# An antibody Fv against a Pseudoalteromonas STAS domain-containing protein

Target sequence: MKFINKYGQVSLQCEQNIIIADFSGNVNASLVSAFANSLLTQVAQFANKPWGYISNSQTLLAATPQAEQQLTLLTSAMVHKGCIASAYIFDSSIVINQMQRILDNAGLNMDIRPCLFNSLAQAKAFVNKTMTEKAMQLLCMQKSQA

Starting design, with each chain numbered sequentially: VH: QVQLQQSGAELVKPGASVKLSCKASGYTFTNSLIYWVKQRPGQGLEWIGEIFPFTGFTNFNEKFKSKATLTVDKSSSTAYMQLSSLTSEDSAVYYCTRYNDAGYWGQGTLVTVSA VL: DIQMTQSPASLSVSVGETVTITCRASENIGNFLAWYQQKQGKSPQLLVYAASKLDDGVPSRFSGSGSGTQYSLKINSLQSEDFGSYYCQHDYSYPYTFGGGTKLEIK

Backbone model:
């Protein structure tokens, strides 16, 4: 999926159980709405199985306040629908600060800094490792309850 | 080569419904939002809402939320707007436009609501 | 809702003159502003987007400027084909409202 408006663009790819977004330019509510609806359509196909998210968005400049609010709601929905690992590739300090607010306002109480990477390869490695560790943690819990 | 071809003028009675069409060509229909805009004489332009053809989701100006229904047919690359419970306030020219980095507008459809 | 106040509402000018149309937003809209031209009996046509970027094929006598809450469209050396109505619109947040329009008439 790819969507372009006057200010920016977004594309969405799915690799196995990892969704990869690429935002660029400036982001308004229309861009986020198109992205969110496409993302949630893909997430429904995972049928609540665990999945990972990467924002590979080095050329993303900023989001409007309304777009930031929409991204907060989307972030909450992603976690509720089985997103267990996230990684971010951002160059803009405005975007990093916006994403930190989104995480705070979604109630996740997490620091974005350990989830920031310089390349897609590093982000993929982190997301795969995190998903594997959480799967191992669940198995250990099941064994201790037996 | 991008074109948005709108359906012809409508003369309708109060209380009826009308369905307007906007056929897109010359681009990938599912990659851009379609806006709908109302223009009454003397009242300028009003943004009605938008639809994303890829998913069919919509966003509306609250003023039009109960008046307009937006749909798409991806197989024919056509967007639709249905206007319900028509009154004289709904008499206007209605435009579709492609919301992207270039401004392409349909030619407009005149709707006249007359008893 | 963000209100867009456009001025003047109408303007009577001669070919060759320079015209400035202003648009004021009720709150900061960044560069999320477009200008449209509408000739009588025709659909609107995009002139300027992102406050200052000309759409393809728009003559260089048109220019957009401004930031924050205050924006302008300038037409240098007005031509006979420039008469009609002009509208600003923001797309910063829903709903994407238009200004009231400026009718540009031959003096």
């Amino acid at each position: 999926m790819k969507f372009i408006n006057k200010y920016g663009q977004v594309s969405l790819q799915c690799e196995q159980n990892i969704i990869i977004a690429d935002f660029s330019g400036n982001v308004n509510a229309s861009l986020v709405s198109a992205f969110a609806n496409s993302l949630l359509t893909q997430v429904a196909q995972f049928a609540n199985k665990p999945w990972g998210y990467i924002s590979n968005s080095q050329t993303l400049l900023a989001a409007t306040p309304q777009a930031e609010q929409q991204l907060t709601l989307l972030t909450s929905a992603m976690v509720h629908k089985g997103c267990i690992a996230s990684a971010y590739i951002f160059d803009s300090s405005i975007v990093i600060n916006q994403m930190q607010r989104i995480l705070d306002n979604a109630g996740l109480n997490m620091d974005i800094r350990p989830c920031l990477f310089n390349s897609l390869a590093q982000a993929k490695a982190f997301v795969n490792k995190t998903m594997t560790e959480k799967a191992m943690q669940l198995l250990c819990m099941q064994k201790s309850q037996a | 080569q991008v074109q948005l071809q709108q359906s012809g003028a409508e003369l309708v009675k109060p209380g009826a419904s009308v369905k307007l069409s906007c056929k897109a060509s010359g681009y990938t229909f599912t990659n851009s939002l379609i806006y709908w805009v109302k223009q009454r004489p003397g009242q300028g332009l009003e943004w009605i809402g938008e639809i994303f053809p890829f998913t069919g989701f919509t966003n509306f100006n609250e003023k039009f939320k109960s008046k307009a229904t937006l749909t798409v047919d991806k197989s024919s690359s056509t967007a639709y707007m249905q206007l319900s419970s028509l009154t004289s306030e709904d008499s206007a020219v209605y435009y579709c436009t492609r919301y992207n980095d270039a401004g392409y507008w349909g030619q407009g459809t005149l709707v006249t609501v007359s008893a | 809702d963000i209100q867009m106040t456009q001025s003047p509402a109408s303007l009577s000018v001669s070919v060759g003159e320079t015209v400035t149309i202003t648009c004021r937003a009720s709150e900061n809209i960044g560069n999320f502003l477009a200008w449209y031209q509408q000739k009588q009996g025709k659909s609107p046509q995009l002139l300027v987007y992102a406050a200052s970027k000309l759409d393809d094929g728009v003559p260089s006598r048109f220019s957009g400027s401004g930031s924050g809450t205050q924006y302008s469209l300038k037409i240098n050396s007005l031509q006979s084909e420039d008469f009609g109505s002009y509208y600003c619109q923001h797309d910063y947040s829903y709903p994407y409202t238009f200004g009231g329009g400026t009718k540009l008439e031959i003096k």

All structures here are predicted, and every effect on binding is judged from those models and has not been measured.

## CDR-H2 and CDR-L3 along the target's helices

Trial 1 combines heavy F52L with light Y94V and ranks far worse than the starting design. Heavy F52, in CDR-H2, originally lies against target F3 and A34. Light Y94, in CDR-L3, rests on target A29, hydrogen-bonds to target S33 and uses its backbone to bond to target Q66. The variant yields no reliable complex, so there are no new contacts to compare. Both mutations replace an aromatic ring with a smaller side chain, and this trial cannot separate their effects. The starting design remains the reference, the best design so far, on which each trial is built.

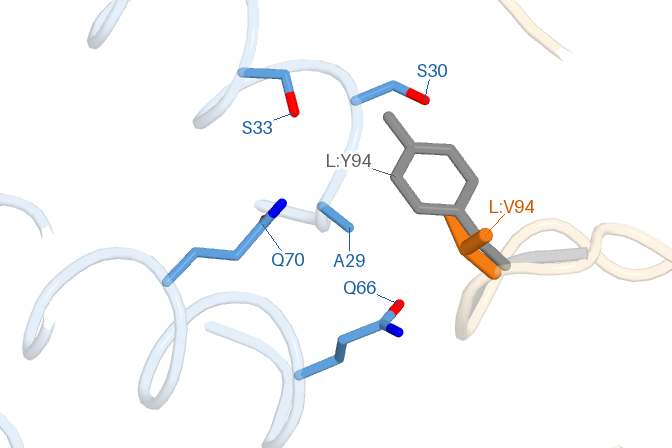
Light Y94V near target A29, S30, S33, Q66 and Q70, with the old side chain in gray, the new one in orange and target residues in blue. These views use one predicted model apiece and draw its polar contacts as dashes; the text goes by what most predictions agree on, which may be fewer bonds.

Trial 2 pairs heavy F52L with heavy F54L, and the result is expected to enhance affinity. Heavy L52 keeps the contacts with target F3 and A34, so leucine appears sufficient between the target's first strand and the neighboring helix. Heavy L54 still meets target M1 but draws back from target S38, while heavy L33 loses its contact with target F3. The contacts do not explain the gain, and neither mutation can be credited alone. Since heavy F52L is tolerated here, light Y94V becomes the likelier cause of the loss in trial 1. Both leucines are carried forward in the new reference.

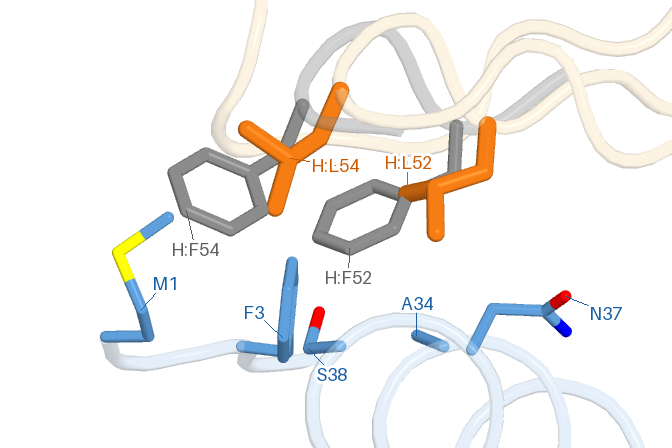
Heavy F52L and F54L beside target M1, F3, A34, N37 and S38.

## The target loop around N5 and K6

In trial 3, heavy Y99E scores level with the reference and is not kept. The CDR-H3 tyrosine sits against target N5 and S30 and hydrogen-bonds to target N28. Glutamate retains the contact with target N5 but otherwise turns to target K6, packing against it, forming a salt bridge and bonding to its backbone. Nearby, heavy L54 picks up target F3 and heavy D101 loses target I4. The new charge pair plausibly makes up for what the tyrosine supplied, with nothing left over.

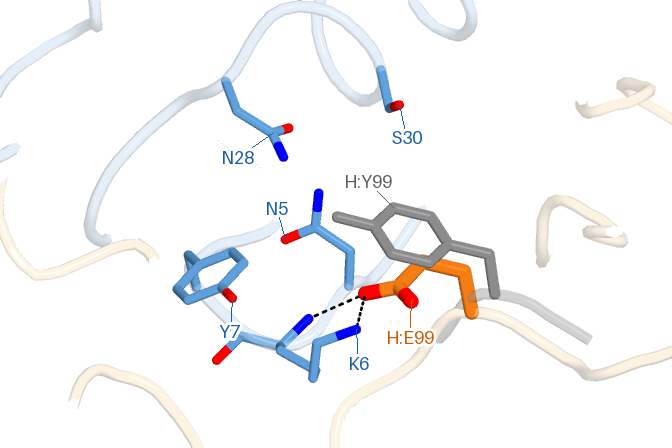
Heavy Y99E among target N5, K6, Y7, N28 and S30.

Light Y49W, in trial 4, is expected to reduce affinity. This framework position lies against target K6 with either side chain. Tryptophan gains no partner for its extra bulk and may fit less comfortably beside the lysine, though the contacts show no clear cause. The tyrosine stays.

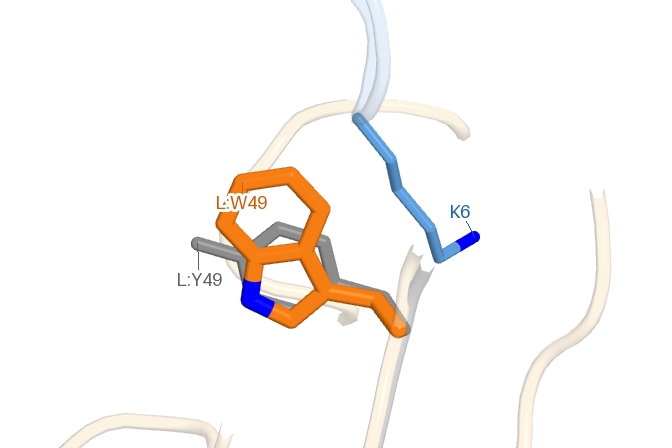
Light Y49W next to target K6.

Trial 5 makes heavy N100I together with light Y49R, and the pair scores below the reference. Heavy N100, in CDR-H3, only grazes target I4, N5 and K6, whereas isoleucine settles against target I4. Light R49 still contacts target K6, and heavy L54 regains target S38. Added packing therefore does not guarantee a better design. Placing a positive arginine beside the target's lysine is a plausible liability, but neither mutation is tested alone, and both are dropped.

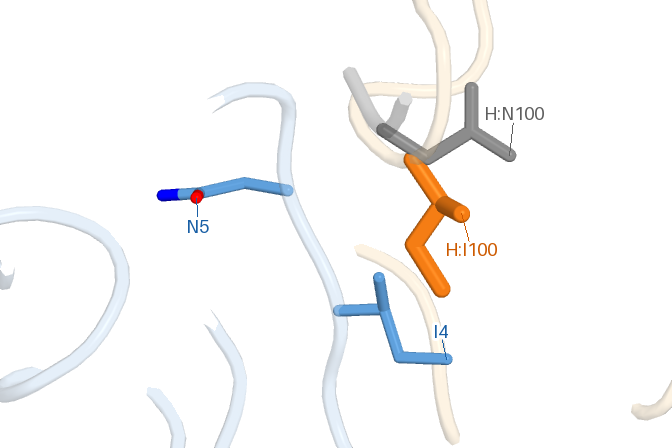
Heavy N100I beside target I4 and N5.

With heavy Y99I in trial 6, the design is less likely to bind, by the model. Isoleucine gives up the tyrosine's packing on target N5 and S30 and its hydrogen bond to target N28, and merely brushes target I4, N5 and K6. Heavy D101 loses target I4, as it does at no net cost in trial 3. The comparison with glutamate suggests that heavy position 99 needs reach and a polar group, which a short, branched hydrocarbon lacks. The reference is unchanged.

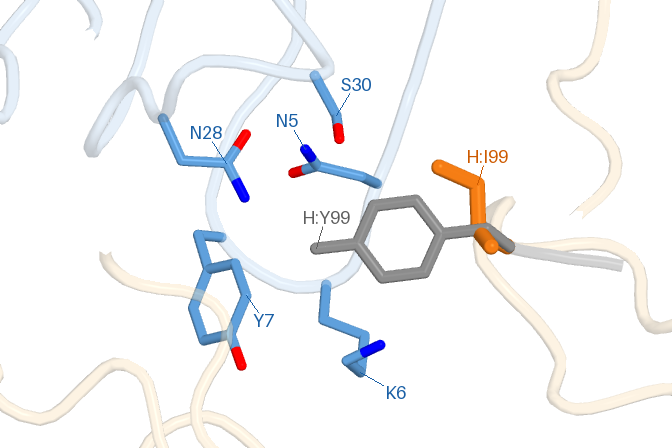
Heavy Y99I with target N5, K6, Y7, N28 and S30.

## The surface around target Y7 and N28

Trial 7 introduces light F32R and light L33T in CDR-L1, and ranks worse than the reference. Light F32 spans target Y7, N26, V27, N28 and T64, but arginine holds only Y7 and N28 of that patch. Light position 33 makes only glancing contact with target Y7 as either leucine or threonine. The surrounding polar network also shifts: light D91 trades its hydrogen bond to target Y7 for one to target N28, the backbone of light A50 bonds to target Y7, and light D55 pairs with target K6. These additions apparently fail to offset the lost coverage, although the threonine's share is unknown. Neither mutation is retained.

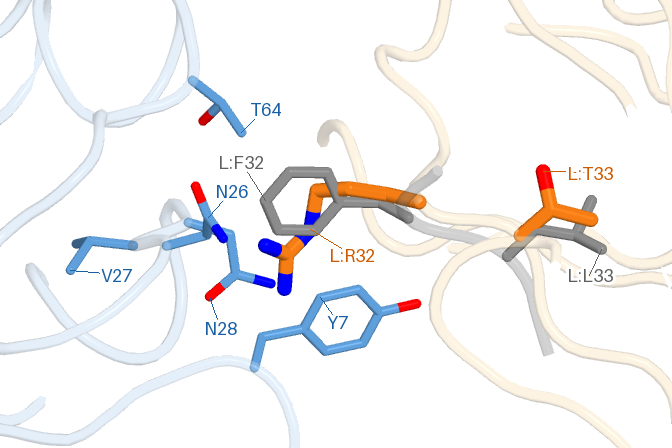
Light F32R and L33T near target Y7, N26, V27, N28 and T64.

Trial 8, light D91I, is expected to reduce affinity sharply. The CDR-L3 aspartate forms a salt bridge with target K6 and a hydrogen bond with target Y7. Isoleucine can make neither, though it preserves the packing on target Y7 and the bond from its own backbone to target N28. Light D55 now pairs with target K6, while light Y96 loses packing on target S30 and heavy D101 leaves target I4. A salt bridge from elsewhere seems a poor substitute for a carboxylate that serves both the lysine and the tyrosine. The aspartate is kept.

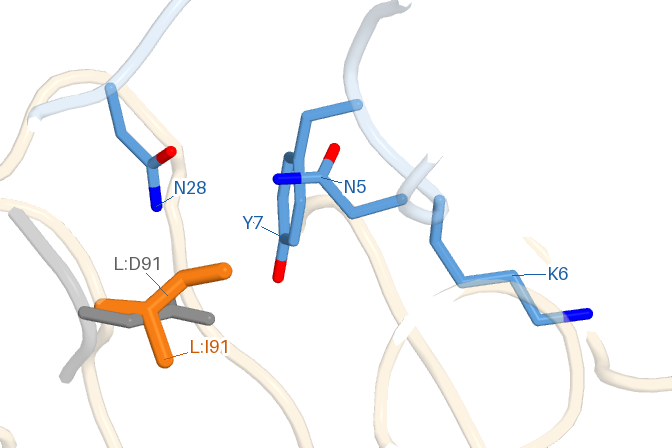
Light D91I among target N5, K6, Y7 and N28.

Heavy Y99L and light F32Q, combined in trial 9, score far below the reference. The model cannot place this variant on the target with confidence. Both original rings contact target N28, heavy Y99 by a hydrogen bond and light F32 by packing, so replacing them together may weaken one site from both chains. The loss cannot be divided between them, and both are discarded.

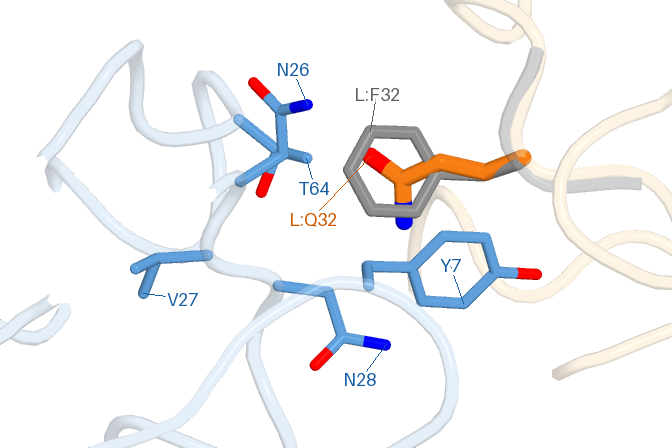
Light F32Q, with the variant laid onto the earlier design's pose, near target Y7, N26, V27, N28 and T64.

Trial 10 tests light F32L alone, which ranks worse. Leucine retains target Y7 but no longer reaches target N26, V27, N28 or T64. Hydrophobicity alone thus seems insufficient here, and the broad, flat ring is probably what lets one residue cover several target loops. The same substitution preserves the contacts at heavy position 52, so its effect depends on the site. Light F32 stays.

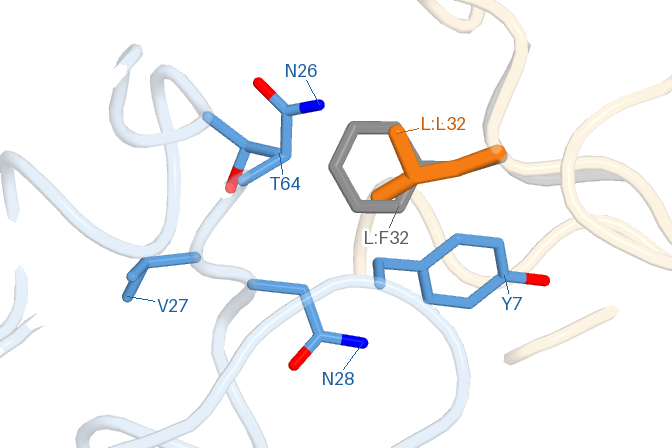
Light F32L facing target Y7, N26, V27, N28 and T64.

## Heavy and light contacts near target S30 and T64 to Q66

In trial 11, heavy Y99H with light S93Y makes the design much less likely to bind, by the model. In the reference, light S93 of CDR-L3 lies against target Q66. Tyrosine may be too large there, and histidine may be too short to reproduce the bond from heavy Y99 to target N28. With no dependable structure for the variant, both ideas remain conjecture, and neither mutation is adopted.

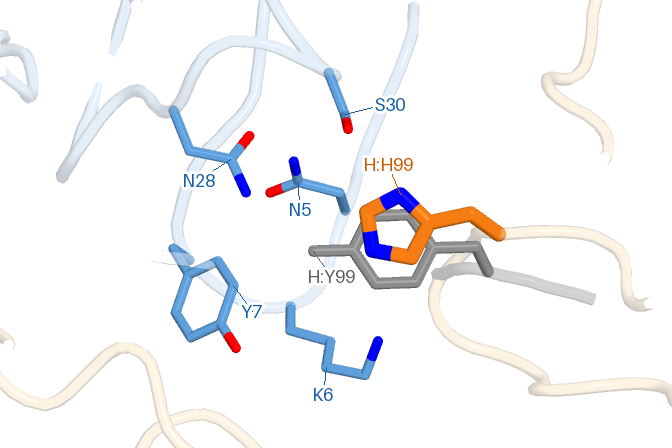
Heavy Y99H near target N5, K6, Y7, N28 and S30.

Trial 12 joins heavy Y99I to light Y92Q and ranks far worse. Light Y92, in CDR-L3, normally rests on target T64 and P65, where an aromatic face suits the proline ring. No convincing binding arrangement emerges for the variant. Heavy Y99I alone costs less in trial 6, which suggests that light Y92Q adds to the damage, at least in this combination. The reference stands.

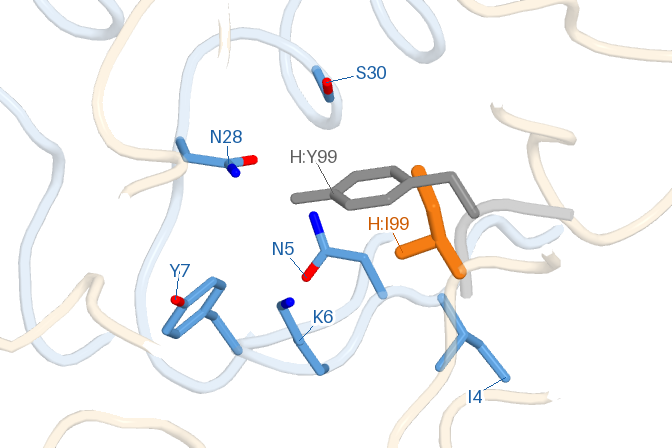
Heavy Y99I beside target I4, N5, K6, Y7, N28 and S30.

Heavy L33T plus light F32L, in trial 13, is expected to reduce affinity greatly. Heavy L33, in CDR-H1, packs against target S30 in the reference, but the variant's placement is too uncertain to read contacts from. The drop exceeds that of light F32L alone, so the shorter threonine probably removes support that matters once the light-chain ring is gone. Both are set aside.

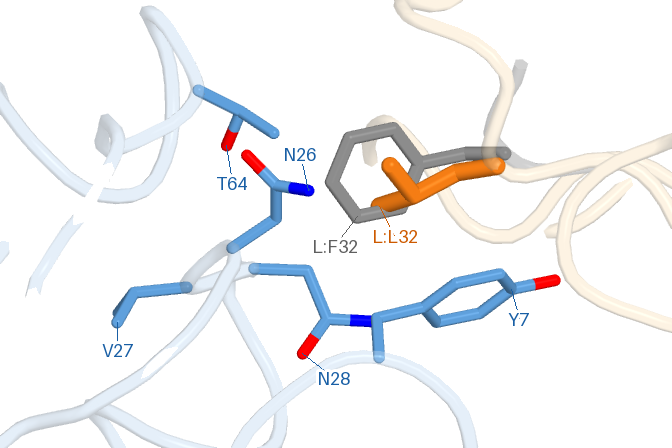
Light F32L near target Y7, N26, V27, N28 and T64.

## Side chains facing target K6

Heavy Y35L, in trial 14, ranks about the same as the reference. This CDR-H1 tyrosine only skims target K6, and leucine has no persistent contact with the target. The position appears to contribute little directly, and the mutation is not carried forward.

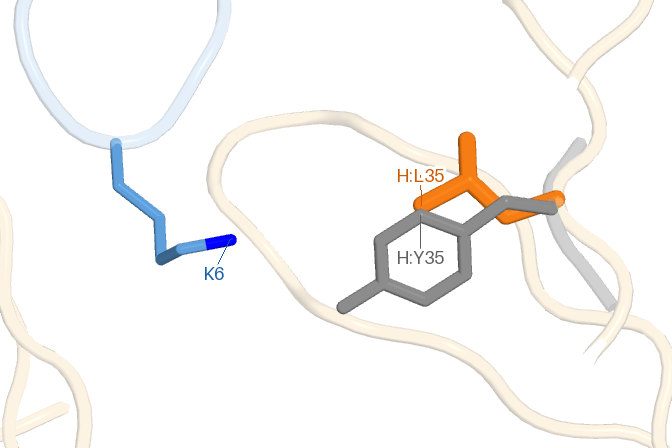
Heavy Y35L near target K6.

Trial 15 makes light D91E, which scores far above the reference. Glutamate has the same interactions as aspartate: the salt bridge to target K6, the hydrogen bond and packing with target Y7, and the backbone bond to target N28. The size of the gain is therefore not evident from the contacts. One possibility is that the extra methylene lets the carboxylate meet its partners with better geometry. Together with trial 8, this suggests that both charge and length matter here. Light E91 joins the two heavy-chain leucines in the new reference.

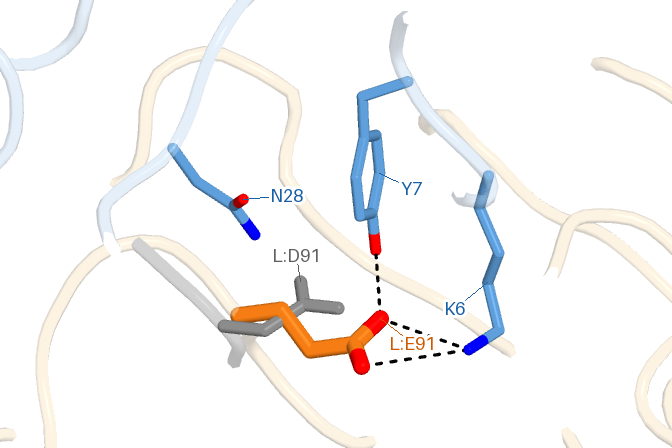
Light D91E with target K6, Y7 and N28.

## The target helix starting at A29

In trial 16, light Y94F leaves predicted affinity essentially unchanged. In the current reference, the tyrosine hydrogen-bonds to the side chain and backbone of target S30. Phenylalanine loses these bonds but keeps the packing on target A29 and Q66 and the backbone bond to target Q66, while heavy F57 gains contact with target S33. The hydroxyl thus looks dispensable. The ring may matter more, which would fit the result with valine in trial 1. The reference keeps its tyrosine.

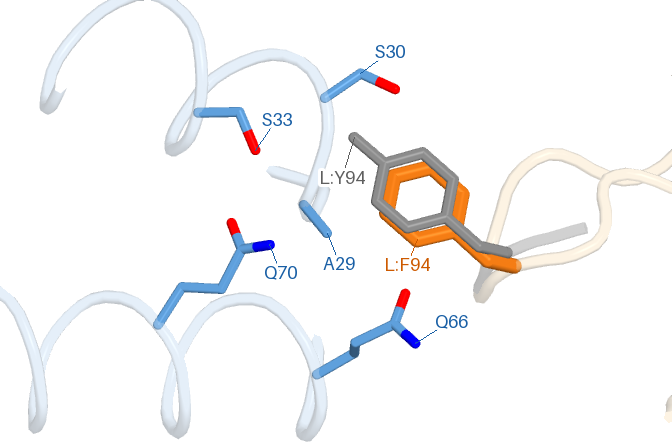
Light Y94F among target A29, S30, S33, Q66 and Q70.

Trial 17 combines heavy N31L and heavy L33Q in CDR-H1, and scores about even with the reference. Heavy N31 sits at the fringe of target M1, K2 and F3, and leucine makes firmer contact with target F3. Heavy Q33 maintains the packing on target S30 and adds a hydrogen bond to its backbone. These contacts bring no net gain, perhaps because burying a polar amide has its own cost or because the mutations offset each other. Neither is kept.

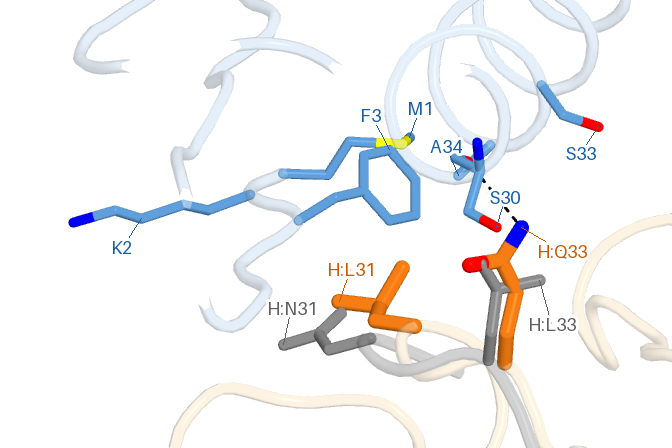
Heavy L33Q and N31L near target M1, K2, F3, S30, S33 and A34.

## The interface as a whole

The best design is that of trial 15, carrying heavy F52L, heavy F54L and light D91E. It ranks far better than the start, and its interface is predicted with confidence.

Final sequence: VH: QVQLQQSGAELVKPGASVKLSCKASGYTFTNSLIYWVKQRPGQGLEWIGEILPLTGFTNFNEKFKSKATLTVDKSSSTAYMQLSSLTSEDSAVYYCTRYNDAGYWGQGTLVTVSA VL: DIQMTQSPASLSVSVGETVTITCRASENIGNFLAWYQQKQGKSPQLLVYAASKLDDGVPSRFSGSGSGTQYSLKINSLQSEDFGSYYCQHEYSYPYTFGGGTKLEIK

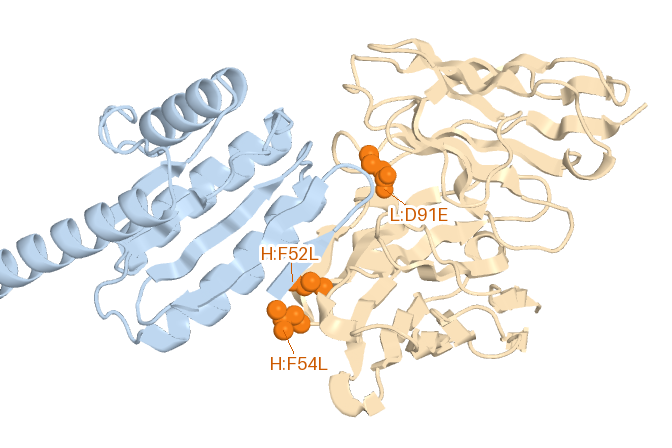
The whole final complex, with the target in pale blue, the binder in pale orange and the side chains that differ from the start as orange spheres.

The predictions favor a binder built around target K6, Y7 and N28. They call for an acid at light position 91, with glutamate well ahead of aspartate, and a broad phenylalanine at light position 32. Beside target K6, light position 49 does better with tyrosine than with tryptophan. Heavy position 99 favors a long side chain with a polar end, either tyrosine reaching target N28 or glutamate reaching target K6.

Farther out, leucines at heavy positions 52 and 54 suit target M1, F3 and A34. Light position 94 accepts tyrosine or phenylalanine against target A29 and Q66, and paired mutations give weaker grounds for keeping light Y92 on target T64 and P65. Heavy E50 and light Y96 hydrogen-bond to target S30 in the final model, but neither is varied.

The predictions argue against removing the charge at light position 91, shrinking the ring at light position 32, or placing a short hydrophobic residue at heavy position 99. They also give little reason to add contacts for their own sake, since both improvements come from conservative substitutions that give the mutated residues no new partners.